# Fitting a nanobody to a charged helical surface of RAM2

How do you grip a protein surface where a few greasy side chains lie scattered among charged ones? A binder can gain by covering the leucines, proline and isoleucine at this site, but it risks stripping water from the acids and bases next door. Our target is yeast RAM2, the alpha subunit shared by protein farnesyltransferase and geranylgeranyltransferase type-1, and our binder is a nanobody of 123 residues.

Here is the target: MEEYDYSDVKPLPIETDLQDELCRIMYTEDYKRLMGLARALISLNELSPRALQLTAEIIDVAPAFYTIWNYRFNIVRHMMSESEDTVLYLNKELDWLDEVTLNNPKNYQIWSYRQSLLKLHPSPSFKRELPILKLMIDDDSKNYHVWSYRKWCCLFFSDFQHELAYASDLIETDIYNNSAWTHRMFYWVNAKDVISKVELADELQFIMDKIQLVPQNISPWTYLRGFQELFHDRLQWDSKVVDFATTFIGDVLSLPIGSPEDLPEIESSYALEFLAYHWGADPCTRDNAVKAYSLLAIKYDPIRKNLWHHKINNLN

And here is the starting nanobody: EVQLVESGGGLVQAGGSLRLFCAASNFVFKLWAMAWLRQAPGKRREWVATIRSEGSTYYADSVKDRFTISRDNAKNTVSLQMNSLKPEDTAIYFCAKDDTTPYDALGTKFQTWGQGTQVTVSS

Computed backbone of the complex, before any changes:
């Protein structure tokens, strides 16, 4: 940790006043000093080692302050241009950012800054990103910002070779992890121009196997529906998925719609919802869709009954 | 630059035990897998063991069940406990930052290792 002399710098006062009373925060004298120095150095456009260190100190106490991240980027861009080894310089900055990330796992500005560093980097490597991505997802497997950054990396590097296996591993660890299911869809949408008939058949089998393990898990049912919507023209799944989904609702569609007490339990309300959606797309099966939505409203998902009634109204 | 400094080597009789230490600096240690490599006189450097950042351990067949790799992320150290030592274990032992991804074959991607520490096992 380097100590720098700022005695030649006149700190600039805070510009926020009483008109911003909802944003009035109790500031320590150290925070006021750091921000005053930062405002002064920014106004001077000073791009120096002491300015770099100052931004690190401010990020440590105020990691969401966008202006400081932008200033740091300008300093890094300038100093790397003077460096004998640009790659080494930027890799050191990525190492610093890894430490900041570990201390601030919920801060989304870290990932935006990281994108900027990779775009600046003369030889960026997806392989170099994998350790921090793994650690952050292991810590919080549903962290939206980390998943968004991984997707950006796949697109930036045009590299999807490990993403299907990665999503599969996470689903094996936690079959309820909707972020892993969403990332699996991201792979199929983005990794290939052409998906083979064998790949589509294998994917259907993967989905059905996971539903069979936990039929009342919403994630694979939502995934199955989305997969059909995106690849409908290339799929011949209709009879298979209807037959499969029907196994989870028993004979409920053959029963008269009466009171909830007269209706049996089913293995999956999501199967019923899937079937309703599937049948609603075809005029020949719309009566089946209306009955399925009615059963959802009456017994199998009454919390969302207004949604089911809306779906019925739209079928007509 | 990544710095890796090995210690704890020495002379030990066959059947004995020895513990190697590696001090790591100038990188974010806890993000990276760490490995031990070794090189006997006149032979290629070979992989001995890897410990991943989450603590998973992997061993070459020749040392499995005799050697234990461990790490201390607070002290930035990795160690290798070597039990039931054999003359065949005589080598210079190197601490390495393991650049192998989960998708690479184990023991295949090393860019940085230390100067090494000598282990000699007498018969």

Every structure and every effect on binding comes from computation, with nothing measured. Residues are numbered sequentially along each chain, without an antibody numbering scheme. At each step we mutate the current lead, meaning the best design so far, and compare the variant with it.

## 1. Y103L

We begin in the binder's CDR3 loop with Y103L, which is predicted to leave binding about the same. The tyrosine rests against target H162, while the leucine finds no lasting partner.

Elsewhere, binder T101 and D104 let go of target K127, but binder D99 gains a salt bridge to target R128 and binder F27 meets target D95. These gains and losses may roughly cancel. The starting design remains the current lead.

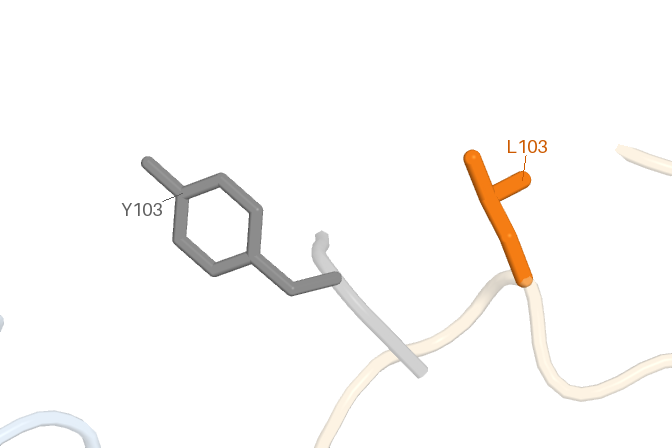
Y103L, with the old binder laid onto the new pose and no target residue near enough to draw; close-ups show old side chains in gray, new ones in orange and target residues in blue. These views use one predicted model apiece and draw its polar contacts as dashes; only those that persist from model to model count as bonds in the text.

## 2. L31Y/E54D

Next comes L31Y/E54D, in CDR1 and CDR2 respectively, and this variant is predicted to bind worse. Binder L31 lies on the target's hydrophobic patch of L102, P131, I132 and L135, and also touches D98 beside it. Binder E54 only grazes target K134.

The variant cannot be placed reliably, so we have no new contacts to trust. Tyrosine may be too bulky or polar for the patch, but we cannot separate its effect from that of the shorter acid. Neither mutation is kept.

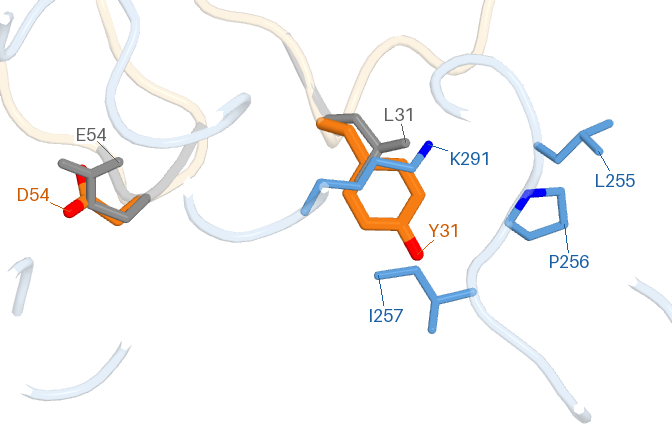
L31Y/E54D, with the old binder laid onto the new pose and target L255, P256, I257 and K291 drawn.

## 3. L31I/K109E

Pairing a CDR1 mutation with one in CDR3, L31I/K109E is predicted to strengthen binding. Isoleucine keeps leucine's hold on target P131, I132 and L135, although here it gives up D98 and L102. At binder position 109, a lysine that hardly reaches target K127 becomes a glutamate that forms a salt bridge with it. Binder T101, meanwhile, slips off K127.

Turning a like charge into an opposite one is an appealing explanation, but isoleucine's different branching could also contribute. We carry both mutations forward in the current lead.

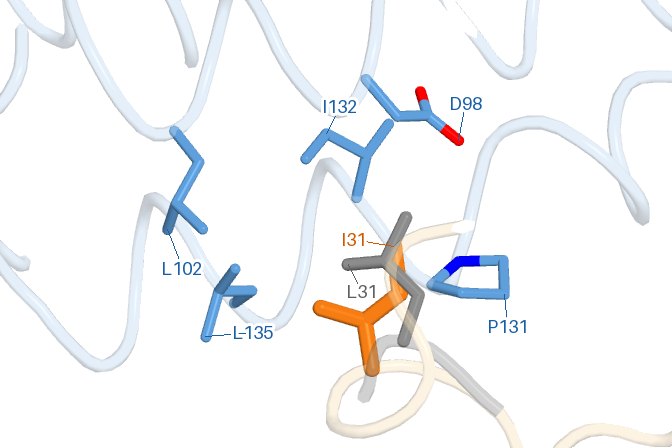
L31I with target D98, L102, P131, I132 and L135.

## 4. Y103Q

Back in CDR3, Y103Q is predicted to be harmless, though no improvement. In the current lead, the tyrosine lies against target H162 and A165 and hydrogen-bonds to D169. Glutamine abandons all of that and merely brushes target K127.

The whole nanobody shifts, however. Its V2 meets target D95, the backbone of its F27 hydrogen-bonds to target E99, and its E1 approaches a like charge, target E2. Perhaps the new seating makes up for the missing ring. We keep the tyrosine.

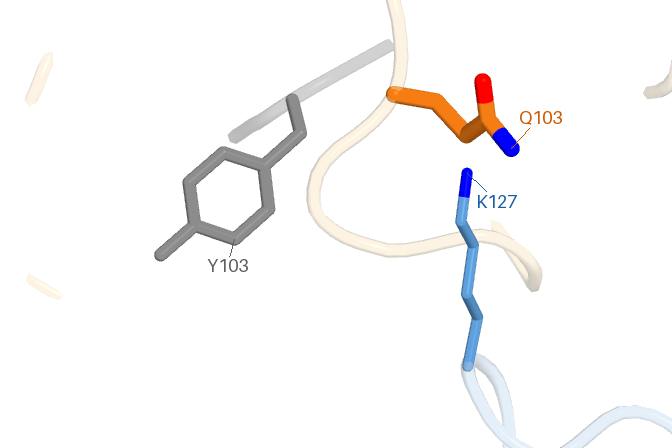
Y103Q and target K127, with the old binder superimposed on the new pose.

## 5. K97F

With K97F, at the base of CDR3, we expect a much weaker binder. The lysine forms a salt bridge with target D95, despite lying close to the positive charge of target R128. With phenylalanine there, no dependable arrangement of the complex emerges.

You might think that relieving the repulsion from R128 would help. The result suggests that the pairing with D95 matters more, or that a rigid ring fits poorly among these charges. The mutation is dropped.

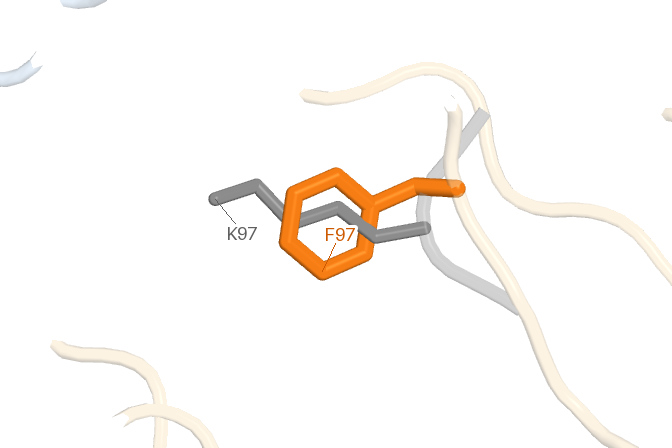
K97F, with the old binder laid onto the new pose and no target residue within drawing range.

## 6. Y103W

Y103W enlarges the CDR3 aromatic ring and is predicted to weaken binding sharply. Tyrosine sits against target H162 and A165 with a hydrogen bond to D169, whereas the tryptophan variant's position on the target is uncertain.

Since leucine and glutamine are tolerated here, losing the tyrosine's contacts seems insufficient to explain this. More likely, the broad indole ring is hard to accommodate. The current lead stands.

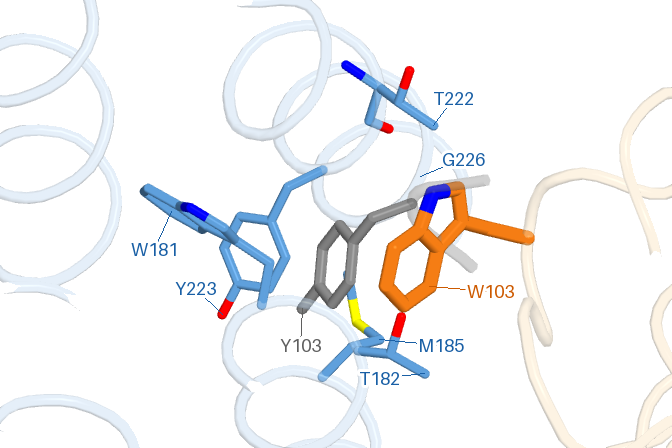
Y103W with target W181, T182, M185, T222, Y223 and G226, the old binder overlaid on the new pose.

## 7. I31W

Now we put tryptophan into CDR1, and I31W is predicted to be very harmful. Isoleucine nestles against target P131, I132 and L135, while its replacement leaves the nanobody without a convincing fit.

Tryptophan has plenty of nonpolar surface, so hydrophobicity alone appears not to be enough. Together with the less clear-cut tyrosine result in step 2, this points to a patch that suits a compact aliphatic side chain. Isoleucine stays.

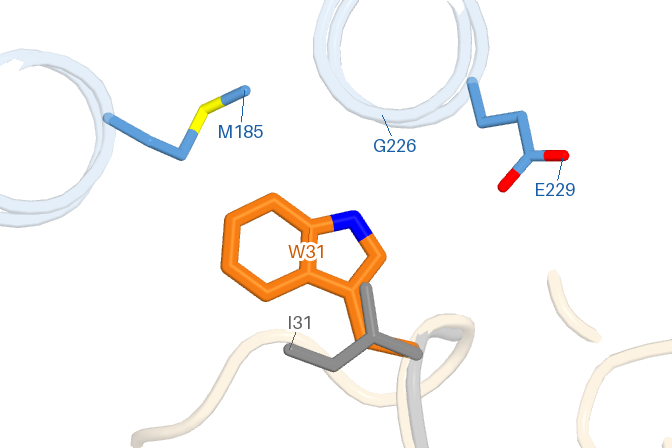
I31W with target M185, G226 and E229, the old binder overlaid on the new pose.

## 8. E109F

The CDR3 variant E109F is predicted to bind far worse. Glutamate supplies a salt bridge to target K127, which phenylalanine cannot make, and the modelled complex becomes too uncertain to interpret.

The lost charge pair is a plausible cause. Still, the starting design finds its place with lysine here, so the hydrophobic ring may carry a penalty of its own. We retain the glutamate.

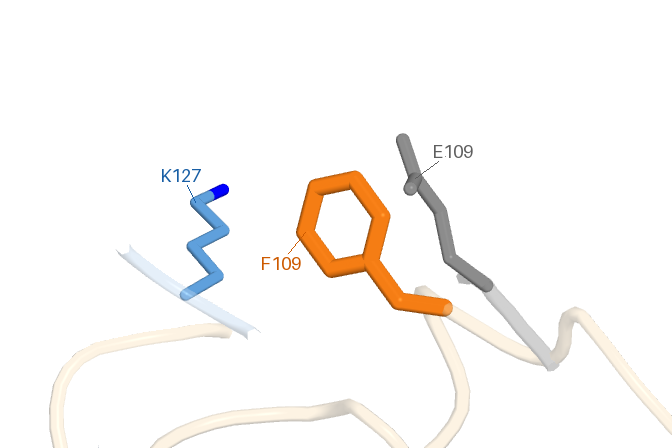
E109F with target K127.

## 9. K97R

K97R, a conservative mutation at the base of CDR3, is predicted to be helpful. Arginine forms a salt bridge with target D95 and sits near target R128, just as lysine does, so the contacts do not explain the gain.

Its flat guanidinium group may meet the carboxylate with better hydrogen-bond geometry, but that is an inference from general chemistry. R97 joins I31 and E109 in the current lead.

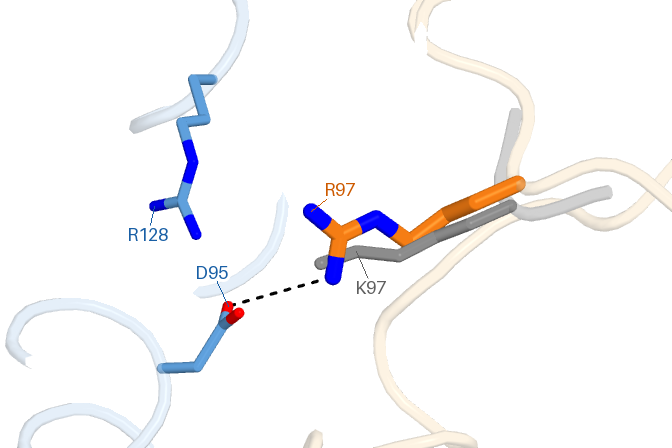
K97R with target D95 and R128.

## 10. F27N

In CDR1, F27N is expected to give a far weaker binder. The phenylalanine leans on target D95, and with asparagine in its place the nanobody has no well-defined seat.

A polar amide might look like the better neighbor for an aspartate. But the ring offers a broad packing surface, and it may also support the shape of CDR1. We cannot tell which role matters more, and F27 stays.

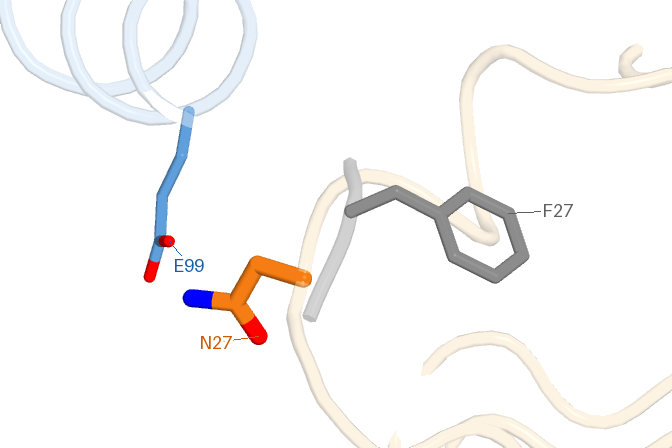
F27N and target E99, with the old binder superimposed on the new pose.

## 11. D99L

D99L removes a charge from CDR3 and is predicted to strengthen binding greatly. The aspartate makes only glancing contact with target K127, whereas leucine settles against it. Binder T101 loses its contact with target L130 along the way.

Why put leucine beside lysine? Remember that lysine's charge sits at the end of a hydrocarbon chain. With binder E109 available to pair with that charge, an aspartate here may pay for shedding water and get little back, while leucine can cover the chain. L99 enters the current lead.

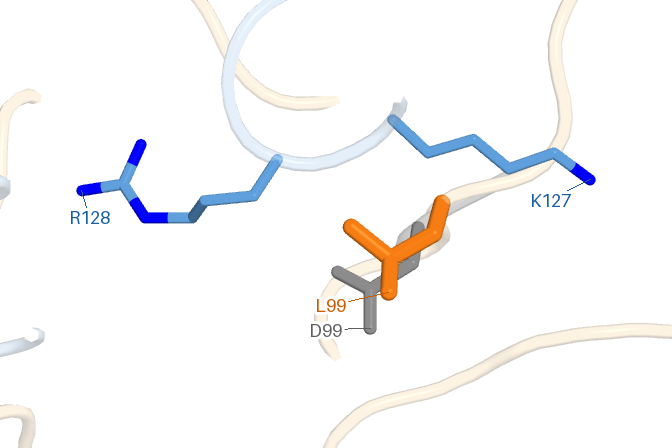
D99L with target K127 and R128.

## 12. D104Q

Neutralizing another CDR3 acid with D104Q makes no appreciable difference to predicted binding. The aspartate has a salt bridge to target K127 and a hydrogen bond to target H162. Glutamine holds K127 through a hydrogen bond instead.

Binder T101 now touches both target residues and hydrogen-bonds to H162, which may compensate. This charge therefore seems replaceable, at least with E109 present. The current lead keeps D104.

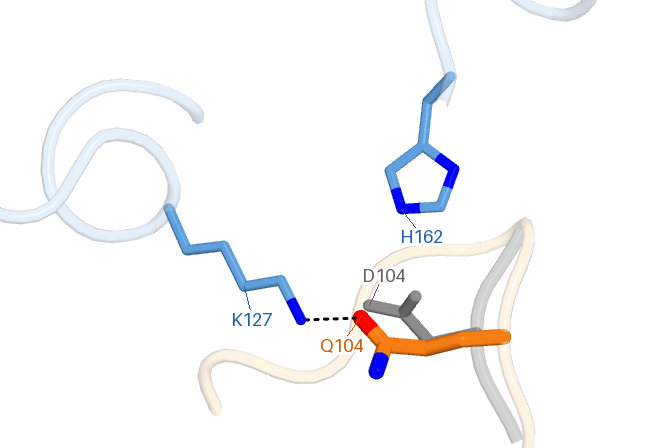
D104Q with target K127 and H162.

## 13. Y103F

Y103F takes just the hydroxyl off the CDR3 tyrosine, and the variant is predicted to bind worse. By now the tyrosine lies against target H162, A165, Y166 and D169, with a hydrogen bond to D169. Phenylalanine retains only H162 and A165. Binder D104 also loses its hydrogen bond to H162, although binder T101 gains contact with target K127.

The hydroxyl may anchor the ring in this lead. It cannot be a universal requirement, since leucine and glutamine are tolerated in earlier leads, where other contacts rearrange. We keep Y103.

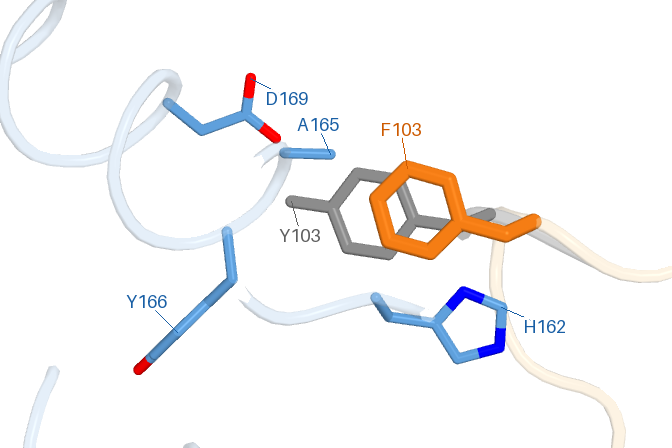
Y103F with target H162, A165, Y166 and D169.

## 14. W32Y/L99D

W32Y/L99D changes CDR1 and CDR3 together and is predicted to weaken binding severely. In the current lead, W32 covers target R128 and P131, and L99 rests on target K127. The double mutant yields no trustworthy placement.

L99D undoes the large predicted gain of step 11, so it could account for much of the loss. The smaller ring at position 32 may add to it, but we never see that mutation alone. Neither is adopted.

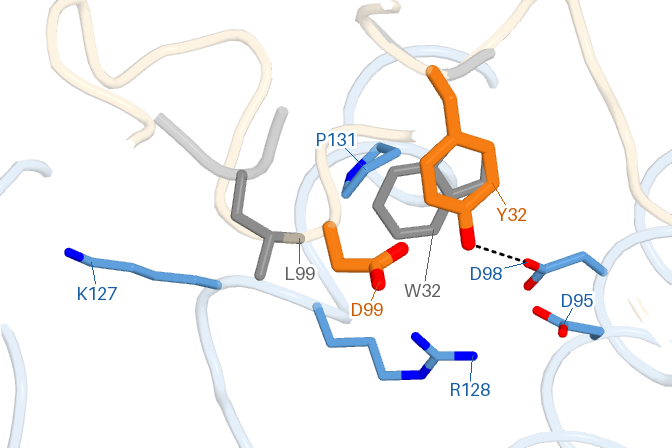
W32Y/L99D with target D95, D98, K127, R128 and P131.

## The resulting design and what the target asks for

The best design overall is the lead from step 11. It carries L31I/K97R/D99L/K109E and is predicted to bind far better than the start.

Here is its sequence: EVQLVESGGGLVQAGGSLRLFCAASNFVFKIWAMAWLRQAPGKRREWVATIRSEGSTYYADSVKDRFTISRDNAKNTVSLQMNSLKPEDTAIYFCARDLTTPYDALGTEFQTWGQGTQVTVSS

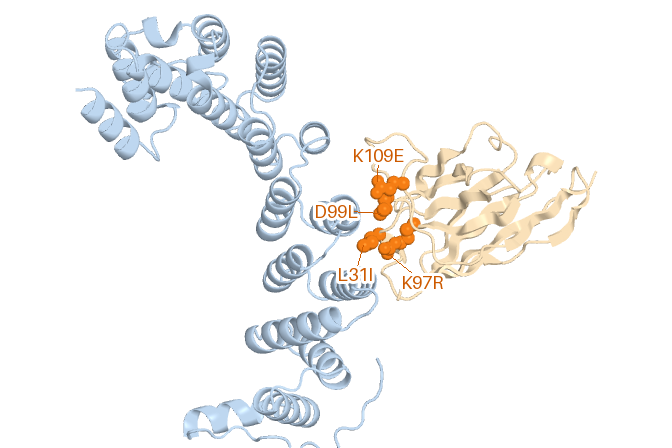
The whole final complex, with the target in pale blue, the binder in pale orange and the side chains that differ from the start as orange spheres.

So what does this surface want? In CDR1, the predictions favor nonpolar side chains of suitable size. A compact aliphatic residue at binder position 31 fits target P131, I132 and L135, and a phenylalanine at 27 rests on target D95. Binder V28 covers target D98, E99 and L102, and binder W32 covers target R128 and P131, though neither is tested on its own.

In CDR3, they favor arginine at 97, facing target D95. Around target K127, they favor a division of labor, with leucine at 99 for packing and glutamate at 109 for the charge, while 104 can be aspartate or glutamine. Tyrosine at 103 extends the interface to target H162, A165, Y166 and D169, and is the preferred ring among those tried.

The predictions argue against tryptophan at binder positions 31 and 103, phenylalanine at 97, 103 and 109, and asparagine at 27. They also disfavor aspartate at 99, close as it is to a lysine. On this surface, they favor charges where a salt bridge can form, with well-fitted hydrocarbon alongside.